Side-chain recognition between a nanobody and a UPF0102 protein

The target is UPF0102 protein SAMN02745247_02071 from Butyrivibrio hungatei: MSSKEIGKWYEIVAREYIKSNGGRILDANFRAKCGEIDIIAGDGEYLCFIEVKYRKDAKYGGPEAAVSLSKQKKICKTSLFYLLCHSLSEDIPIRYDVISISGEQDSVSIHWDKDSFDFI

The starting nanobody, numbered sequentially along its chain: QVQLVESGGGLVQAGGSLRLSCAASRSTFIFNYMGWYRQAPGKQRELVADITEGGSTDYADSVKGRFTIARDNAKNTAYLQMNSLKPEDTAVYYCNATLLDGTYLFLWGQGTQVTVSS

Structure prediction before any mutation:
């Protein structure tokens, strides 16, 4: 599989995992000048801004390694722009999650780290 | 206050068809997401099919090729056409909707019973 095919594949894996665990896919690949958000999903009452990480080799330092502070700030700033685009209040229940995918196409490990970081 | 009202459930023989409807009460907005879920006794609630305002659809593997989700934005209604029904499709079917524009709403309907006899 090419790098572009791998990128499409784990994006699909993440969305299917969210759906099989009760999530609702509301948007994907939301881009703004300040940053980008991989998946925007509903999970119960929460509006979730989700970063997807993939690592083929899960032996050491798996993909659950923390999202960098710089990336967290970009996700948070981009989420505010998303709310503005939809004329939504910041008072709604918001969550920042990370989905970590590791392994190979036929044998993957997936972890949905809900409420992975706070707004910064 | 906006409510989701399901209808169209009932008792049907295996191989039969039903059409479920989910309408929003007294609403002029268009939901960004509408979905059908089901829960059989002793089981967890599962996604059956969903549809976005743009018409993108997805289906559980167990219903692909048999069920079709559609929406009518003029009537603010989602439909689930269920064909080739099997006894394992017996469940309470729930409508779910999410609004993102202007206000954030996450709503469940009360559910409608579907019973498929052999």
């Amino acid at each position: 599989m090419s790098s572009k095919e791998i990128g499409k594949w784990y994006e699909i894996v993440a969305r299917e995992y969210i759906k099989s665990n009760g999530g609702r896919i509301l948007d994907a690949n939301f881009r703004a000048k300040c940053g980008e958000i991989d998946i925007i999903a509903g999970d119960g009452e929460y509006l979730c801004f989700i970063e997807v990480k993939y690592r083929k080799d899960a032996k050491y330092g798996g993909p659950e390694a923390a999202v960098s502070l710089s990336k967290q700030k970009k996700i948070c700033k981009t989420s505010l722009f998303y709310l503005l685009c939809h004329s939504l209040s910041e008072d709604i229940p918001i969550r920042y999650d990370v989905i970590s995918i590791s392994g190979e196409q036929d044998s993957v490990s997936i972890h949905w780290d809900k409420d992975s970081f706070d707004f910064i | 206050q906006v409510q989701l009202v399901e209808s169209g459930g009932g008792l049907v023989q295996a191989g039969g068809s039903l059409r479920l409807s989910c309408a929003a009460s007294r609403s002029t907005f268009i939901f960004n997401y509408m979905g059908w879920y089901r829960q059989a006794p002793g089981k967890q609630r599962e996604l059956v099919a969903d549809i976005t305002e743009g018409g993108s659809t997805d289906y559980a593997d167990s219903v692909k090729g048999r069920f079709t989700i559609a929406r009518d934005n003029a009537k603010n209604t989602a439909y689930l056409q269920m064909n080739s029904l099997k006894p394992e499709d017996t469940a309470v079917y729930y409508c779910n909707a999410t609004l993102l524009d202007g206000t954030y709403l996450f709503l469940w309907g009360q559910g409608t019973q579907v019973t498929v006899s052999s």

All structures and binding effects described here are predicted by computation, and none is an experimental measurement.

The first candidate carries D50N in the binder's CDR2 and comes out far behind the starting design in the prediction. D50 has no steady target contact, yet replacing its carboxylate with a neutral amide leaves no reliable binding pose. Direct contacts do not explain this, and the starting design remains the parent.

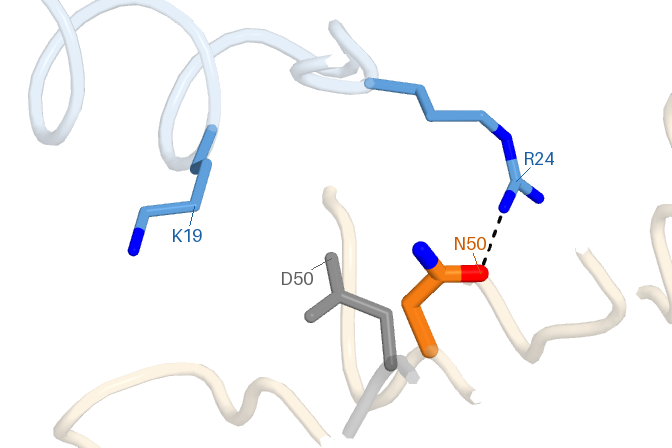
D50N with target K19 and R24, showing the old side chain in gray, the new one in orange and target residues in blue. Only one of the repeated predictions is pictured each time, with dashes for its possible hydrogen bonds; some don't hold up in repeat predictions, and the text doesn't count them.

With F106Q, in CDR3, the modelled interface deteriorates sharply. The phenylalanine rests against target R24 and G44, whereas glutamine hydrogen-bonds to R24 and the G44 backbone. The pose shifts, and despite some new contacts, the hydrogen bonds from binder T98 to target R24 and from binder D101 to target H86 disappear. A local gain can evidently come at a cost elsewhere.

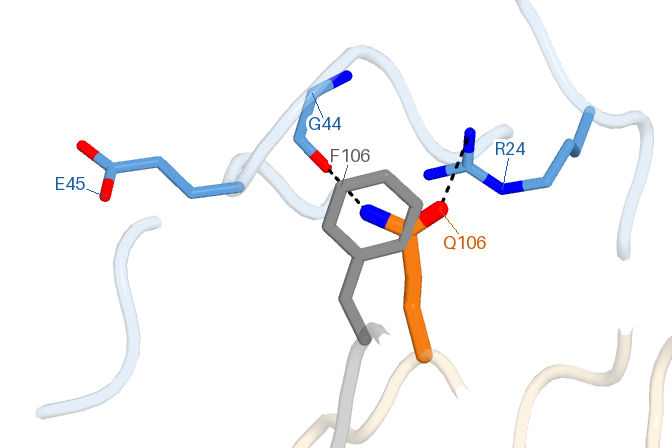
F106Q with target R24, G44 and E45.

Y104N, also in CDR3, falls far behind in the prediction. The tyrosine lies against target E45, L47, I92 and P93 and hydrogen-bonds to the E45 backbone. Asparagine yields no dependable pose, probably because it cannot span that surface.

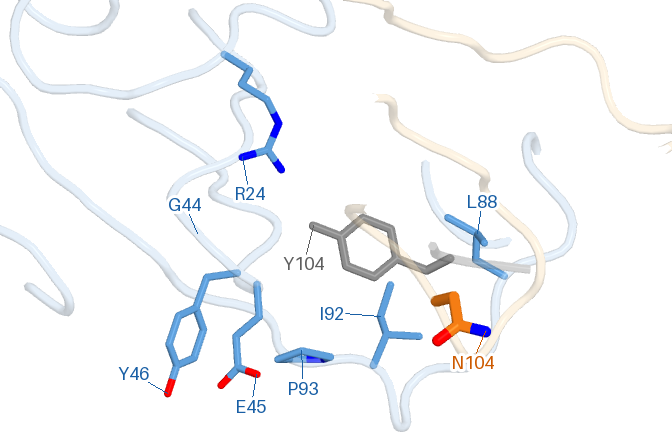
Y104N overlaid on the parent's pose, with target residues including E45, I92 and P93.

Y104F likewise causes a large deterioration in the modelled interface. The ring still meets target E45, L47 and I92 and adds Y46, but the backbone hydrogen bond and the P93 contact are gone. Since only the hydroxyl is removed, the position appears to need both a ring and a polar tip.

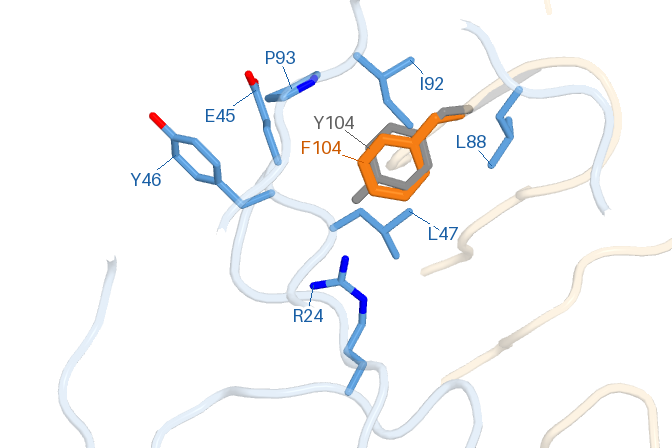
Y104F with target residues including E45, Y46, L47 and I92.

The F106E candidate comes out well behind the parent in the prediction. Glutamate forms a salt bridge with target R24 but gives up the phenylalanine's contact with G44. Pairing charges seems a poor substitute for laying a flat ring against the backbone that a glycine leaves exposed.

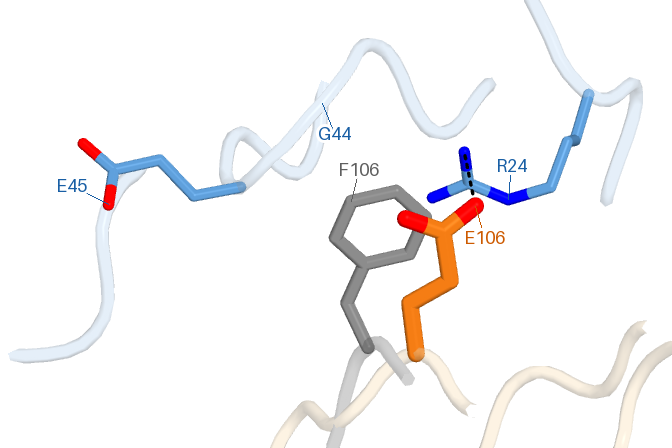
F106E with target R24, G44 and E45.

The CDR3 edit L100G makes the modelled interface much worse. Leucine nestles against target L26 and L47, and without it no trustworthy pose emerges. Glycine removes hydrophobic surface and adds backbone flexibility, either of which could contribute.

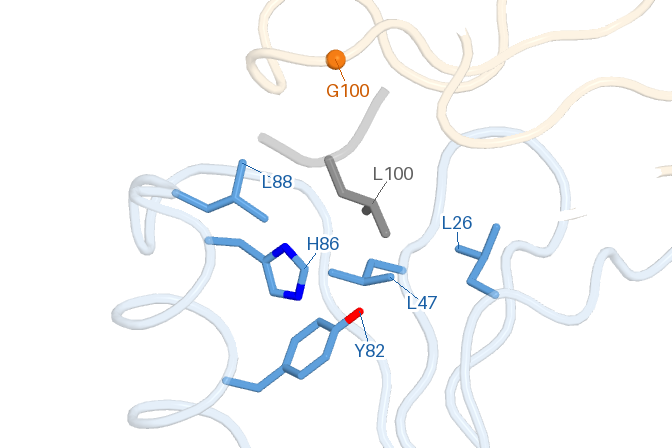
L100G overlaid on the parent's pose, with target L26, L47, Y82, H86 and L88.

D101S, one position further along CDR3, comes out ahead in the prediction. The aspartate hydrogen-bonds to target H86, which serine only grazes. Meanwhile binder L100 gains contact with target Y82, and binder Y104 forms a hydrogen bond to the target G44 backbone. The smaller, neutral residue may let the loop settle more favorably. This candidate becomes the parent.

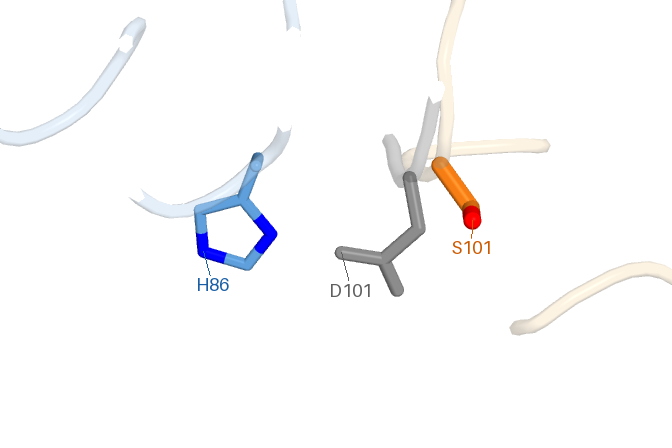
D101S with target H86.

On this parent, L100M leads to a steep deterioration of the modelled interface. Leucine now touches target L26, L47, Y82, H86 and L88, while methionine retains only L26 and Y82. Binder G102 also loses its backbone hydrogen bond with H86, and binder F106 leaves target R24. Hydrophobicity alone seems insufficient, and leucine's branched shape probably matters.

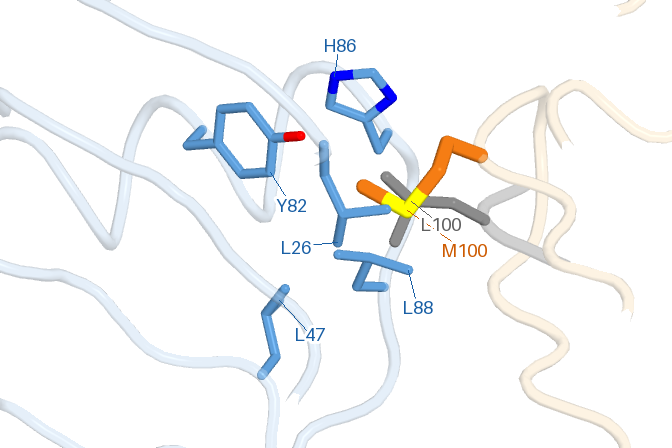
L100M with target L26, L47, Y82, H86 and L88.

D50W lands far behind in the prediction. In this parent D50 forms a salt bridge with target R24, and tryptophan leaves the complex without a credible pose. Bulk may contribute, but the similarly sized asparagine also fares badly in place of aspartate, which points to the negative charge.

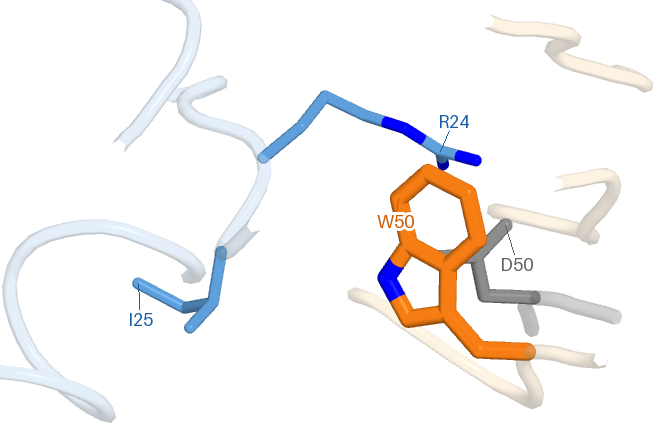
D50W with target R24 and I25.

When CDR2 receives E53R, the modelled interface deteriorates greatly. Neither residue holds a steady target contact, yet binder Y33 loses its hydrogen bond to the target L26 backbone and binder L100 parts from target Y82. The effect of this charge reversal appears indirect, and the contacts do not reveal its cause.

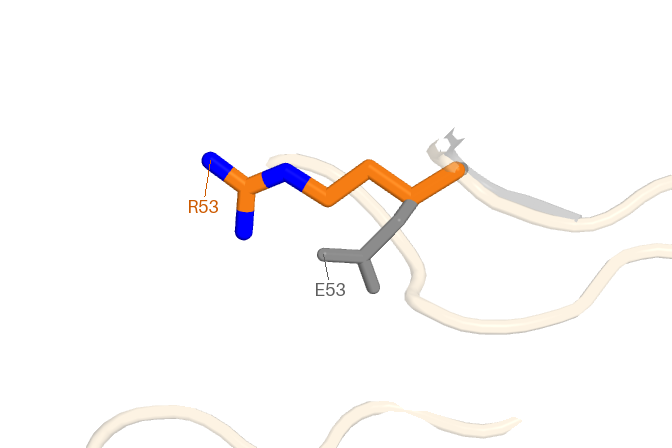
E53R with the parent overlaid on the new pose and no target residue near enough to draw.

F106S comes out behind by a wide margin in the prediction. The parent's phenylalanine covers target R24, G42 and G44, while serine gives no well-defined pose. A small polar group presumably leaves too much of this patch uncovered.

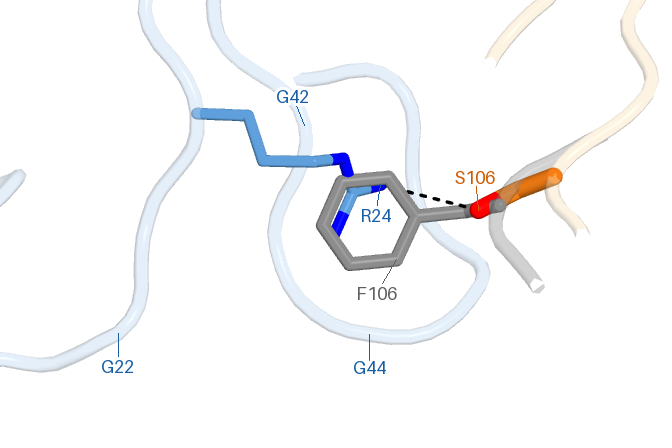
F106S with target G22, R24, G42 and G44.

With D58E, in CDR2, the modelled interface improves. Both acids form a salt bridge with K19 on a target helix, but glutamate also lies against the lysine. The extra methylene plausibly supplies useful reach, even though the carboxylate sits near the like-charged target E16 and binder F106 loses contact with target R24. This candidate, carrying D101S and D58E, becomes the parent.

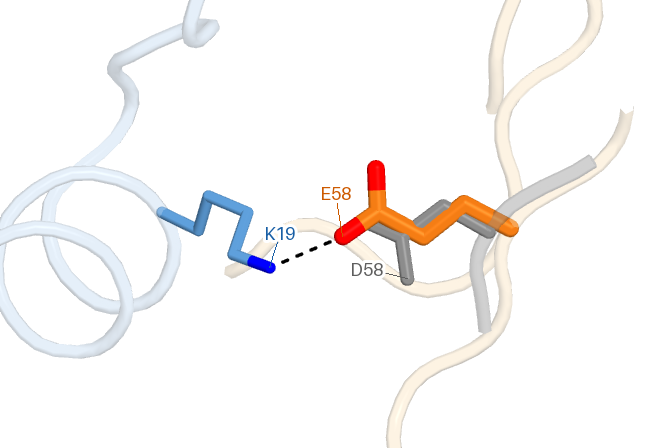
D58E with target K19.

F106E, applied to the new parent, again trails far behind in the prediction. The ring here rests on target G42 and G44, and glutamate produces no reliable pose. Glycines offer no side-chain partner for a charge, which may help explain why the ring is preferred.

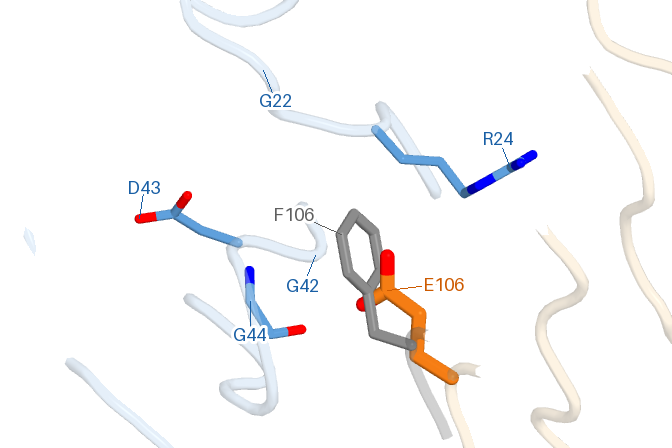
F106E with target G22, R24, G42, D43 and G44.

Y104H brings a large deterioration of the modelled interface. Tyrosine now contacts target G42, E45, Y46 and L47 and hydrogen-bonds to the backbones of G44 and Y46, whereas histidine keeps no steady contact. Binder D50, L105 and F106 find new contacts, but binder Y37, Q44 and T98 lose theirs with target G23, N21 and R24, respectively. Though aromatic and polar, histidine probably lacks tyrosine's reach.

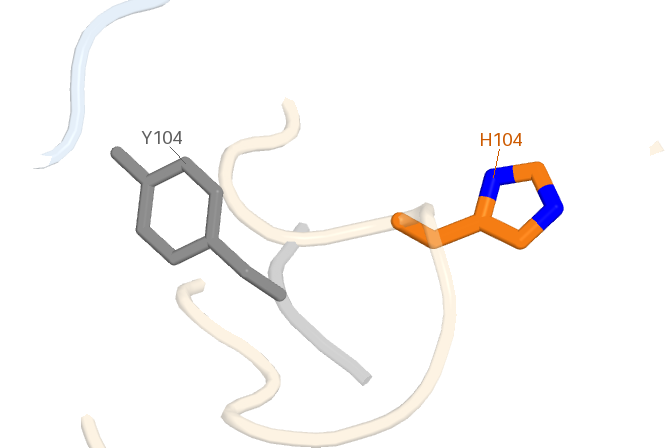
Y104H with the parent overlaid on the new pose and no target residue near enough to draw.

The prediction puts L100R far behind the parent. Leucine sits among target L26, L47, Y82 and L88, and arginine yields no convincing pose. A long, charged side chain is likely a poor fit for this largely hydrophobic cluster.

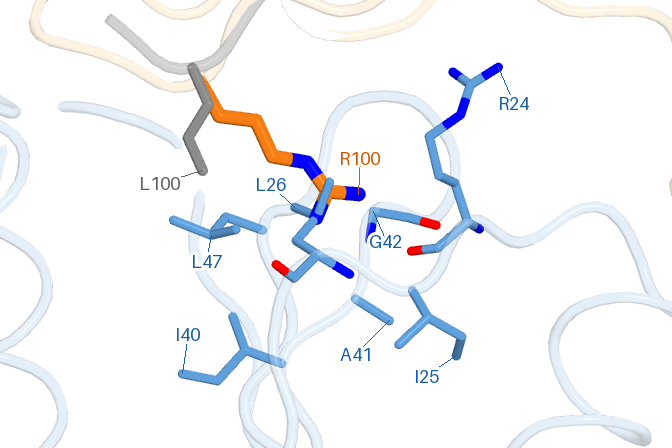
L100R overlaid on the parent's pose, with target residues including R24, L26 and L47.

A97V, near the start of CDR3, comes out about level in the prediction. Alanine and valine both merely brush target R24, so the added bulk seems to do little at the interface. The parent keeps its alanine.

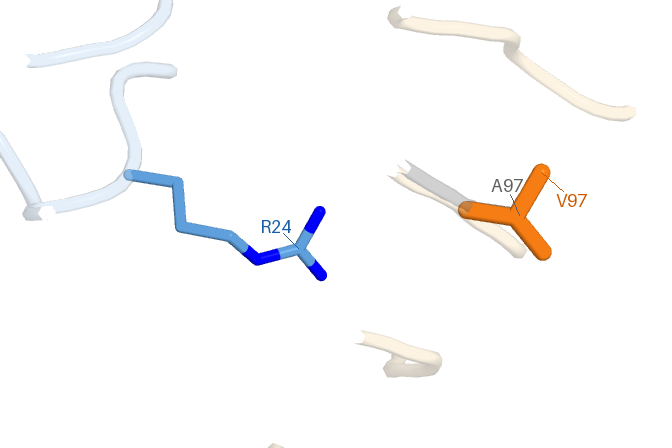
A97V with target R24.

With F106W the modelled interface deteriorates. Tryptophan keeps the contacts with target G42 and G44 and adds R24, but binder T98 no longer packs against R24 and binder Y104 loses target G42. The loss is milder than with the polar replacements, suggesting that an aromatic face suits the site while the larger ring disturbs its neighbors.

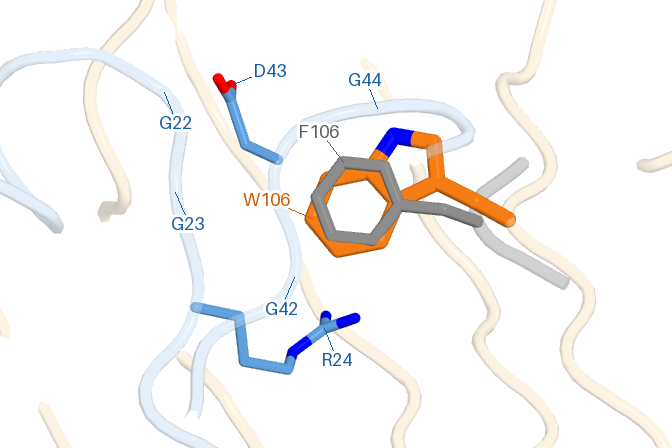
F106W with target residues including R24, G42 and G44.

F106L finishes far behind in the prediction. Leucine keeps target G42 and reaches R24 and D43, but loses G44. Framework contacts also lapse: binder Y37 with target G23, binder Q44 with target N21, and the backbone hydrogen bond between binder R45 and target G22. A branched aliphatic group apparently cannot stand in for the flat ring.

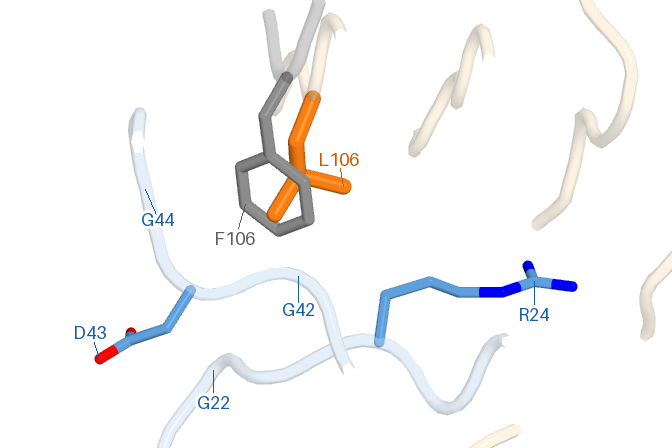
F106L with target G22, R24, G42, D43 and G44.

The CDR3 edit T98D makes the modelled interface deteriorate severely. Threonine both hydrogen-bonds to target R24 and packs against it, while aspartate leaves no dependable pose. An acid might seem a natural partner for arginine, but R24 already pairs with binder D50, and a second charge may not repay the cost of shedding its water.

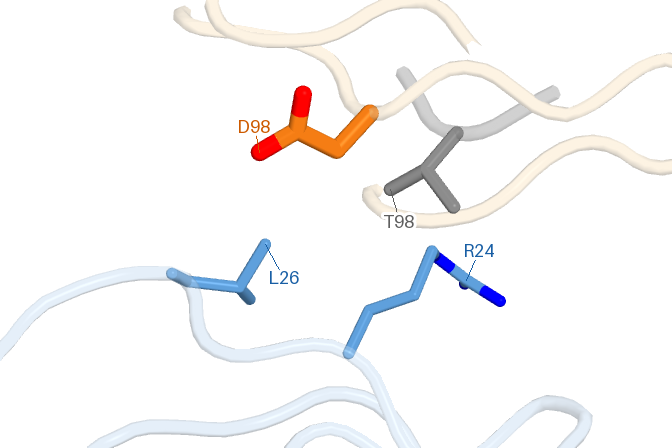
T98D with target R24 and L26.

The best design overall carries D101S and D58E. It comes out far ahead of the starting design in the prediction, and its interface is modelled with confidence.

Its sequence is: QVQLVESGGGLVQAGGSLRLSCAASRSTFIFNYMGWYRQAPGKQRELVADITEGGSTEYADSVKGRFTIARDNAKNTAYLQMNSLKPEDTAVYYCNATLLSGTYLFLWGQGTQVTVSS

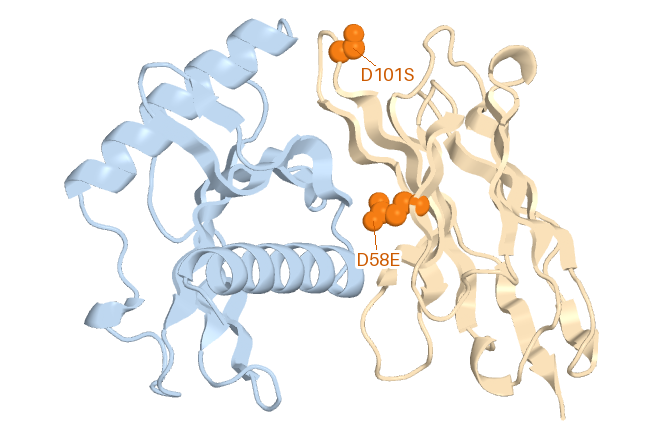
The final complex, with the target in pale blue, the binder in pale orange and side chains that differ from the start as orange spheres.

Against this target, the predictions favor three closely specified CDR3 side chains. Binder position 100 needs leucine for the cluster of target L26, L47, Y82 and L88. Position 104 needs tyrosine, which covers target G42 and E45 to L47 while hydrogen-bonding to the backbone. Position 106 does best with phenylalanine over target G42 and G44. At position 101, serine is preferred to aspartate, despite the lost hydrogen bond to target H86.

The predictions also favor particular partners for the target's basic residues. R24 takes a salt bridge from binder D50, hydrogen bonds from the neutral N96 and T98, and packing from Y33. K19 is better served by glutamate than aspartate at binder position 58. Binder framework residues Y37 and Q44 to L47 line the target stretch from K19 to G23, although no edit tests them directly.

The changes to avoid, by these predictions, are removing the acid at binder position 50, reversing the charge at 53, and introducing charge at 98, 100 or 106. Even the conservative swaps L100M and Y104F are costly in the models, and a new hydrogen bond or salt bridge is worth little if it displaces well-fitted packing.